Student: This site on an archaeal PadR-type transcription regulator's N-terminal domain mixes exposed hydrophobic side chains with glutamates and loop backbone. How can a 67-residue minibinder cover the greasy parts while satisfying the polar groups beside them?

The target is: MGIISISEEKSLMFDVVKKISRNNNYLIKEYDLSKILIGIDKESRGEFVLTPVIEGLEGLTTPQLYTVIQDFTIYSIIRELEEGKKAYTLTNEGNEYIKEKIAEINLHNPKLYNKFSSIADSVISKYFSK

The starting binder is: NKPMSPEEFKRRFNALMQEAAARATGGEPVEGEEVPEELYSKFPSEDFKEFERRFRELMREYRRSRQ

Co-folded model of the target and the binder:
């Protein structure tokens, strides 16, 4: 279970986006995503080095956030609610795409997925509690 | 003019990342290629903030071009 591939890393990022949507009334805010990705990195003690933490314009964030937003936007997987709000919803096509990617990684590397998913669920549940 | 295509948006996004990477390493931007993820940790905060500003402009331009 050593170094994860770039494809696996992106698939895990898609899973985080879907989990946030489920936990926040189908609303995906960039601020929430950045904080959750940082939390997963800390909770995993760097085992899932998804992306480095860096100081951005609105505080700590990750460069991977922007890669996710860019990829999802050009393939119409997410839709921005209002210009400049930095908040999105998943399209129906986006939900199906993410399900396919999760199924692929769970088939190919189930131990990686289960470990990541457990950490992600914990971080996300704690972030949106209570 | 014409709506910005998804391919043009990706090209311009990659160019923004390449400019930040070149500043971080003292090298030159590599046209047409994505920045390797291992370079992300080397971005100076000031250059990354400039990337963020230009990313928002690119997003706005993309969205408005497709209206």
């Amino acid at each position: 279970m050593g170094i994860i591939s770039i494809s696996e890393e992106k698939s895990l990022m898609f899973d985080v986006v879907k989990k946030i949507s489920r936990n926040n009334n189908y609303l995906i805010k960039e601020y929430d995503l950045s904080k959750i990705l940082i939390g997963i990195d800390k909770e995993s003690r760097g085992e899932f080095v998804l992306t480095p933490v860096i100081e951005g314009l609105e505080g700590l964030t990750t460069p991977q956030l922007y890669t996710v937003i860019q990829d999802f936007t050009i393939y119409s997987i997410i839709r921005e609610l209002e210009e400049g709000k930095k908040a999105y919803t998943l399209t129906n096509e986006g939900n199906e795409y993410i399900k396919e990617k999760i199924a692929e990684i769970n088939l190919h590397n189930p131990k990686l997925y289960n470990k990541f998913s457990s950490i992600a669920d914990s971080v996300i549940s704690k972030y949106f509690s209570k | 003019n014409k709506p910005m295509s998804p391919e043009e948006f990706k090209r311009r996004f990659n160019a923004l990342m390449q400019e930040a990477a070149a500043r971080a390493t003292g090298g030159e931007p590599v046209e047409g290629e994505e920045v390797p993820e291992e370079l992300y940790s080397k971005f100076p905060s000031e250059d990354f903030k400039e990337f963020e500003r230009r990313f928002r402009e690119l997003m706005r331009e993309y969205r408005r071009s497709r209206q």

Tutor: Each mutant, compared with the current lead, offers a clue. Every structure and binding verdict here is a prediction from a modelled interface, not a measurement.

Student: Binder S41 rests against target P52. After S41A, does binding go down?

Tutor: No, predicted binding stays about level. Alanine still meets P52, so the hydroxyl seems dispensable in this setting. The lead keeps serine.

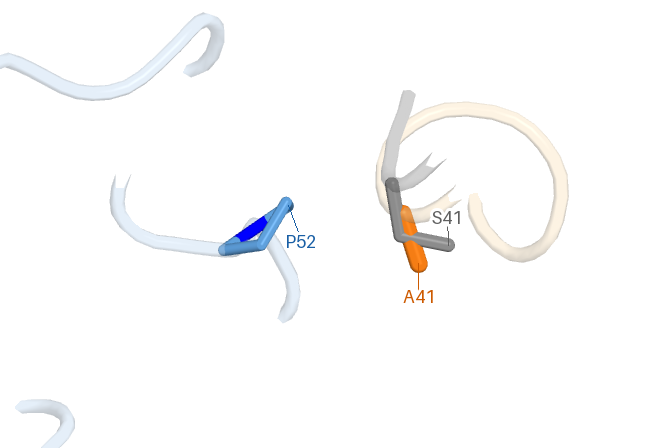
S41A beside target P52, with the old side chain gray, the new one orange and target residues blue. Each close-up shows one of several predicted models, with close polar atoms joined by dashes; a bond that most other predictions lack is treated as absent in the text.

Student: Binder E52 touches target G56, L57 and Y66, hydrogen-bonding to Y66 and the L57 backbone. Is binding diminished in E52V?

Tutor: Yes, predicted binding is greatly diminished, and no reliable pose emerges. Valine's short, nonpolar side chain cannot make those hydrogen bonds, a likely cause.

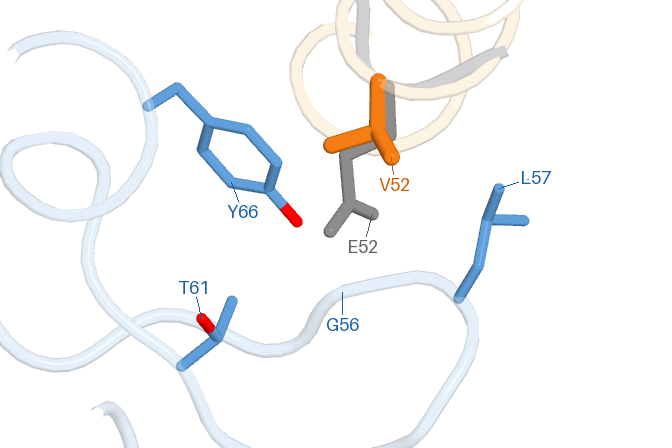
E52V overlaid on the lead's pose, near target G56, L57 and Y66.

Student: Binder E37 sits near the like-charged target E9, while F48 nestles among target I54, G56, T61, P63 and Y66. Does E37Y with F48L tighten or loosen the complex?

Tutor: It loosens the modelled complex considerably. Y37 touches target I6, E9 and L50 and hydrogen-bonds to Q64, but L48 reaches only I54. The lost ring packing may outweigh those gains, though neither mutation is isolated.

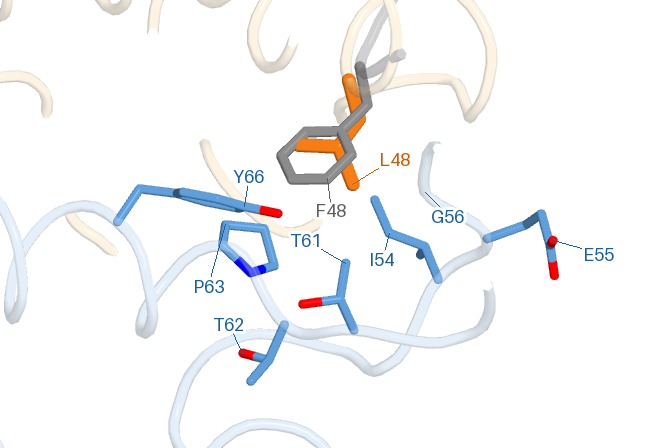
F48L among target I54, T61, P63 and Y66.

Student: In the binder's third helix, F51 touches target Y66, and R63 pairs with target E80 and leans on E83. Is F51V with R63H a gain-of-binding mutant?

Tutor: No, it is predicted to lose binding. V51 has no lasting contact, and H63 only grazes target T73 and E80. Binder F13 and F48 also lose some packing. Removing either the ring or the salt bridge could be responsible.

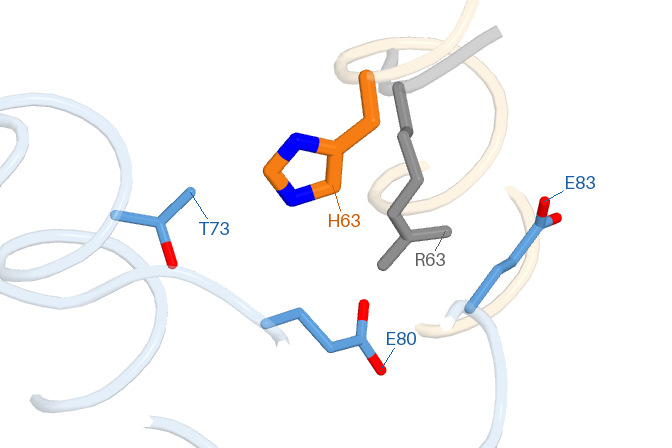
R63H near target T73, E80 and E83.

Student: Would E52Q, at the glutamate bonded to target L57 and Y66, mature affinity?

Tutor: No, predicted affinity erodes sharply, with no dependable pose. Glutamine is nearly the same size, so this and E52V suggest a need for the carboxylate, whose oxygens can both accept hydrogen bonds.

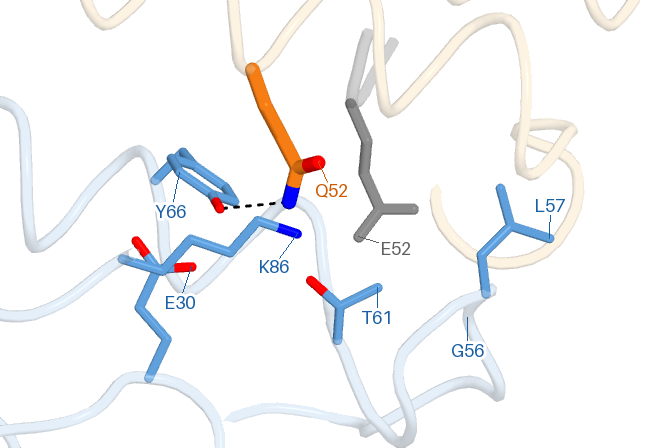
E52Q near target G56, L57 and Y66.

Student: Binder E38, in the second helix, has no stable target contact. What happens to binding with E38S?

Tutor: Predicted binding increases, and this becomes the current lead. S38 makes no stable contact either, though binder Y40 now touches target Q64. Shedding negative charge near an acidic surface may help, but the contacts do not settle it.

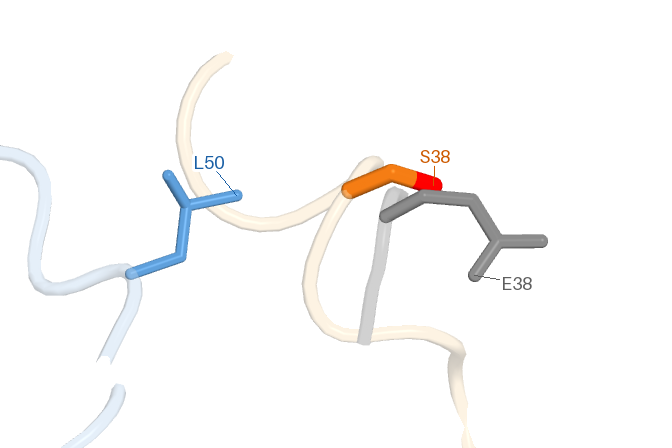
E38S with target L50.

Student: Binder F55 lies against target Y66 and I69, while R56 forms a salt bridge with target E30 and presses on the like-charged K86. After F55H with R56N, does binding go down?

Tutor: Yes, predicted binding drops steeply, and the binder cannot be placed with confidence. A more polar ring probably suits that hydrophobic patch poorly, and neutral asparagine cannot form the salt bridge. Either loss could dominate.

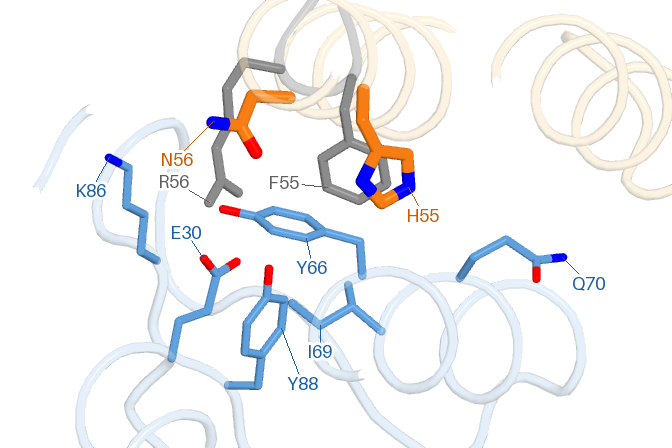
F55H and R56N overlaid on the lead's pose, near target E30, Y66, I69 and K86.

Student: Binder E37, still near target E9, now hydrogen-bonds to Q64, and binder loop residue P44 has no regular partner. Is binding diminished by E37Q with P44M?

Tutor: No, it is enhanced in the prediction, and both mutations join the lead. Q37 hydrogen-bonds to target E9 and M44 brushes I54, although binder F48 slips from target G56 and T61. Turning repulsion into a hydrogen bond plausibly helps, but M44 may contribute.

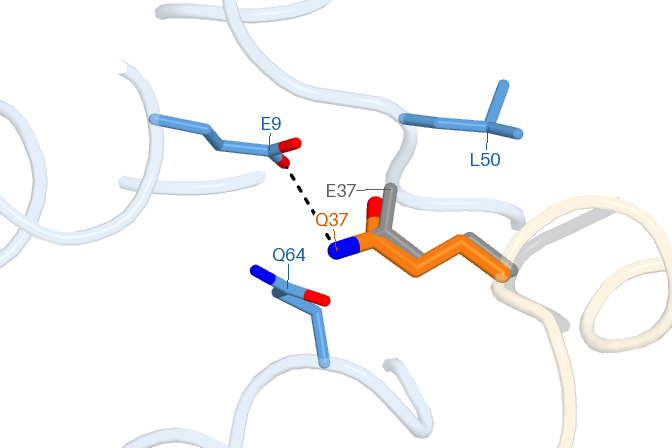
E37Q near target E9, L50 and Q64.

Student: Binder K10, in the first helix, touches target I74, and R56 pairs with target E30. Does K10P with R56Y tighten or loosen the complex?

Tutor: The modelled complex loosens greatly, leaving no trustworthy pose. Proline lacks the backbone NH that a helix uses for hydrogen bonding, so it may distort this one, while tyrosine gives up the salt bridge.

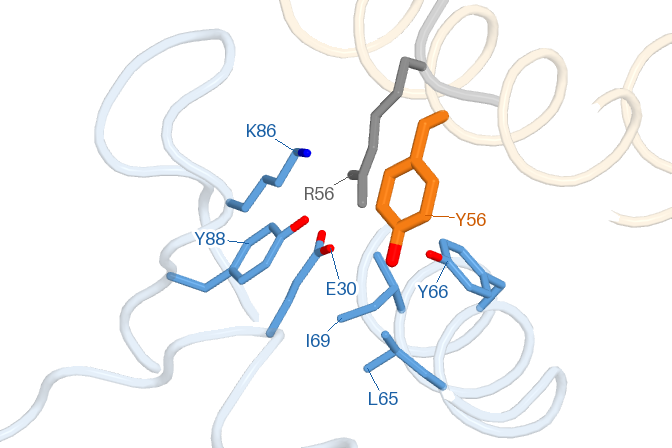
R56Y overlaid on the lead's pose, near target E30, Y66 and K86.

Student: Binder F48 now contacts target I54, P63 and Y66, and Y62, near the binder's end, rests on target T73. Does F48Y with Y62L gain binding?

Tutor: No, it loses a great deal of predicted binding. Y48 touches target T61 and hydrogen-bonds to Y66 but leaves I54 and P63, and L62 scarcely reaches T73. Binder Q37 and Y40 also lose their hydrogen bonds to the target. Accommodating the added hydroxyl may shift the ring and its neighbours, though the smaller residue at 62 could matter too.

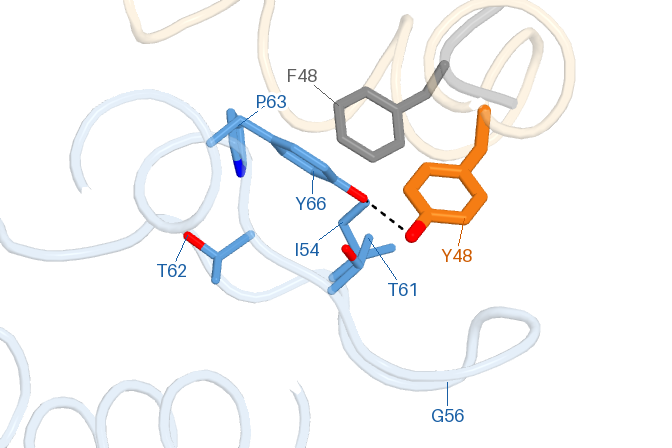
F48Y among target I54, T61, P63 and Y66.

Student: At those same two binder rings, would F48H with Y62I be an affinity-maturing change?

Tutor: No, computed affinity erodes severely, and no convincing pose remains. Histidine may be too polar for the space beside target I54 and P63, and branched isoleucine may cover T73 poorly. Their effects cannot be separated.

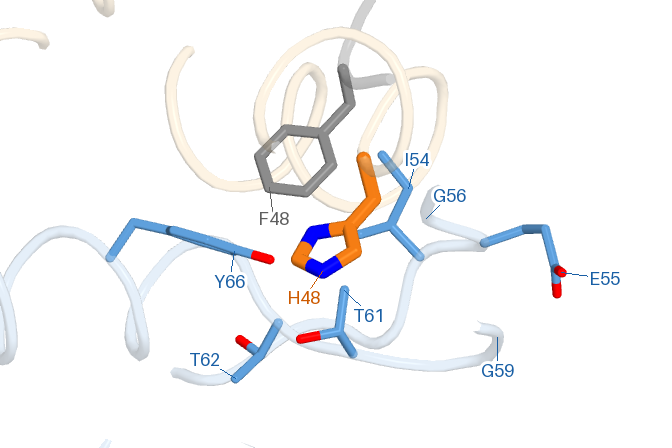
F48H overlaid on the lead's pose, near target I54, T61 and Y66.

Student: Binder S41 still sits against target P52. What happens if S41A is introduced into the current lead?

Tutor: Predicted binding decreases. A41 only skims P52, and binder Y40 loses its hydrogen bond to target T67, although F48 regains target T61. The same mutation is about neutral in the starting binder, so serine's value seems to depend on the surrounding sequence, perhaps through how the second helix sits.

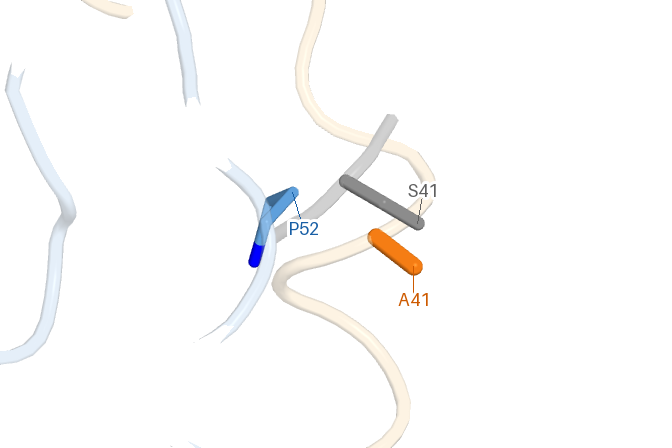
S41A beside target P52.

Student: In the binder's first helix, P6 touches target I74, and F9 touches target Q70 and I74. After P6W with F9Y, does binding go down?

Tutor: Yes, it falls a long way in the prediction, and the pose becomes uncertain. Both mutations add bulk around target I74, so crowding is a possible cause, but there are no reliable contacts to confirm it.

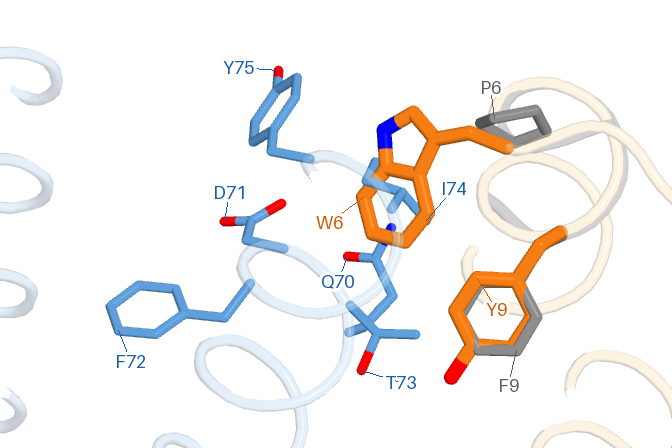
P6W and F9Y overlaid on the lead's pose, near target Q70, T73 and I74.

Student: Farther along that helix, binder A20 and A21 make no persistent contact with the target. Is binding diminished by A20L with A21L?

Tutor: No, predicted binding is enhanced, and both leucines are carried forward. Neither settles against the target, though binder F48 recovers its contact with target T61. They might improve the binder's own packing, but the interface alone does not explain the gain.

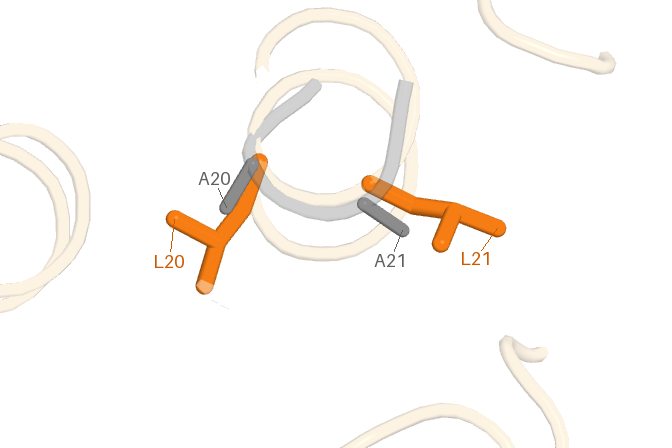
A20L and A21L, with no target residue near enough to draw.

Student: Binder F13 covers target Y66, T67 and Q70, while F48 meets target I54, T61, P63 and Y66. Does F13S with F48M tighten or loosen the complex?

Tutor: It loosens the computed complex substantially. M48 keeps those partners, but S13 reaches only Q70, with a hydrogen bond. Binder Y40 loses its bond to target T67, and binder F43 leaves target P63, despite some new packing elsewhere. Losing the ring at 13 is a likely cause, although flexible methionine may also fill its site less well.

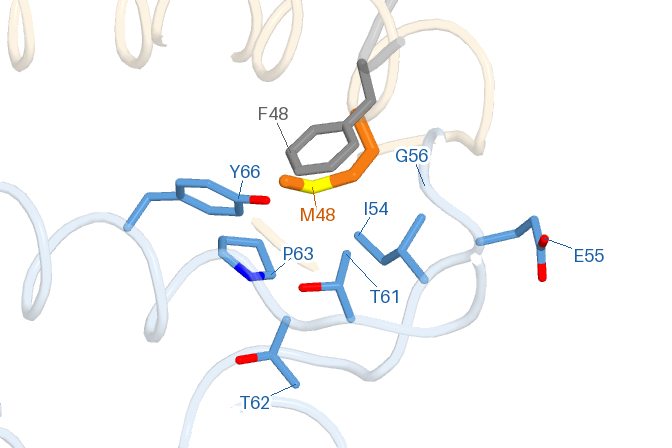
F48M among target I54, T61, P63 and Y66.

Student: Binder Q37 hydrogen-bonds to target E9, and R56 pairs with target E30 beside K86. Should Q37Y with R56D count as a gain-of-binding mutant?

Tutor: No, it is expected to lose binding. Y37 spreads over target E9, L50, Q64 and T67 without the hydrogen bond, and D56 forms a salt bridge with K86 instead of E30. Binder R63 also loses a hydrogen bond to the target E80 backbone. The new contacts apparently fail to repay the lost ones.

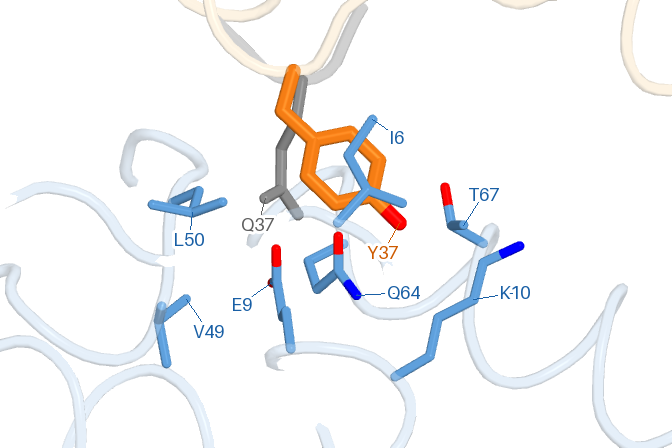
Q37Y near target E9, L50, Q64 and T67.

Student: Binder P6 leans on target I74, and E52 bonds to target L57 and Y66. Would P6V with E52Q mature affinity?

Tutor: No, modelled affinity erodes heavily, with no credible pose. E52Q alone does the same to the starting binder, so it probably suffices here. The effect of P6V remains unknown.

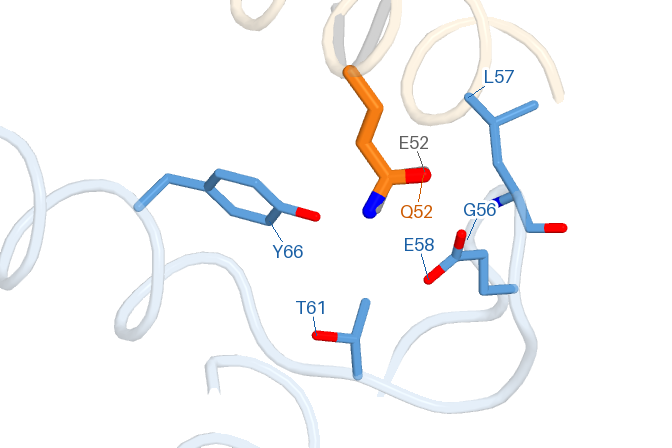
E52Q overlaid on the lead's pose, near target G56, L57 and Y66.

Student: What happens with R56Y alone, replacing the binder arginine that pairs with target E30 and touches K86?

Tutor: Predicted binding decreases. Y56 hydrogen-bonds to target E30 and lies against Y66 and K86, but a neutral hydroxyl seems a poorer partner for E30 than a positive charge. The drop is milder than with K10P added in an earlier lead, hinting that the proline does harm of its own.

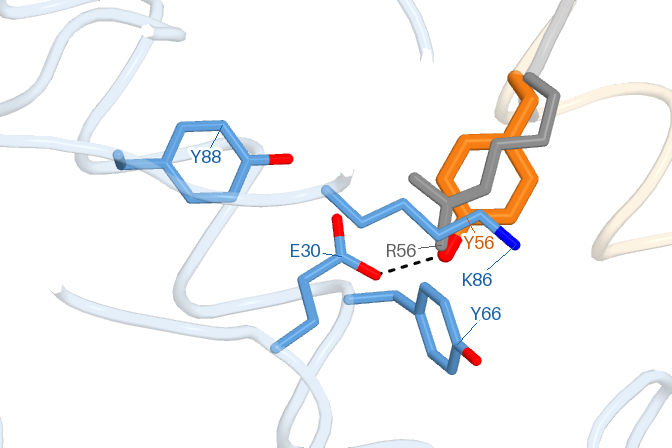
R56Y near target E30, Y66, K86 and Y88.

Student: Which design comes out best overall?

Tutor: The lead carrying E37Q, E38S, P44M, A20L and A21L, which is predicted to bind far better than the start and has a confidently modelled interface.

Its sequence is: NKPMSPEEFKRRFNALMQELLARATGGEPVEGEEVPQSLYSKFMSEDFKEFERRFRELMREYRRSRQ

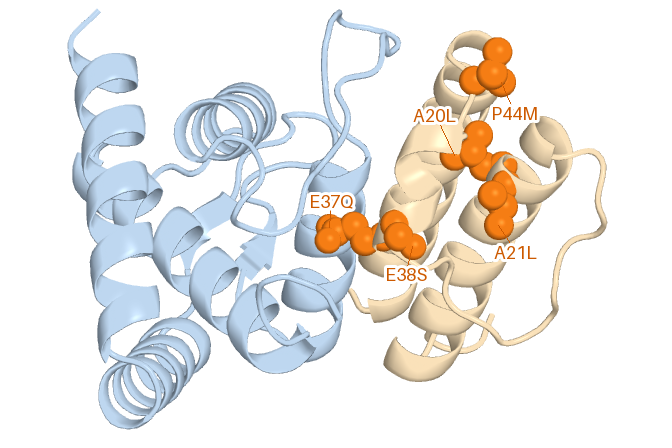
The final complex, with the target pale blue, the binder pale orange and side chains that differ from the start as orange spheres.

Student: So what does this target want from a binder?

Tutor: The predictions favor glutamate at binder position 52, bonding to target Y66 and the L57 backbone, with binder phenylalanines 13, 48, 51 and 55 gathered around that tyrosine. They also favor keeping binder P6, F9 and K10 against target I74, and Y62 against target T73, though the evidence for these and the phenylalanines comes from paired mutations.

For the acidic edges, they favor arginine at 56 facing target E30, probably arginine at 63 facing target E80, and neutral polar residues at 37 and 38. The best design also keeps serine at 41, with methionine at 44 and leucines at 20 and 21. The predicted gains all come from the margins of the interface or beyond it. The changes to avoid, on this evidence, are removing the charge at 52 or 56, making the central rings smaller or more polar, and putting proline inside the first helix.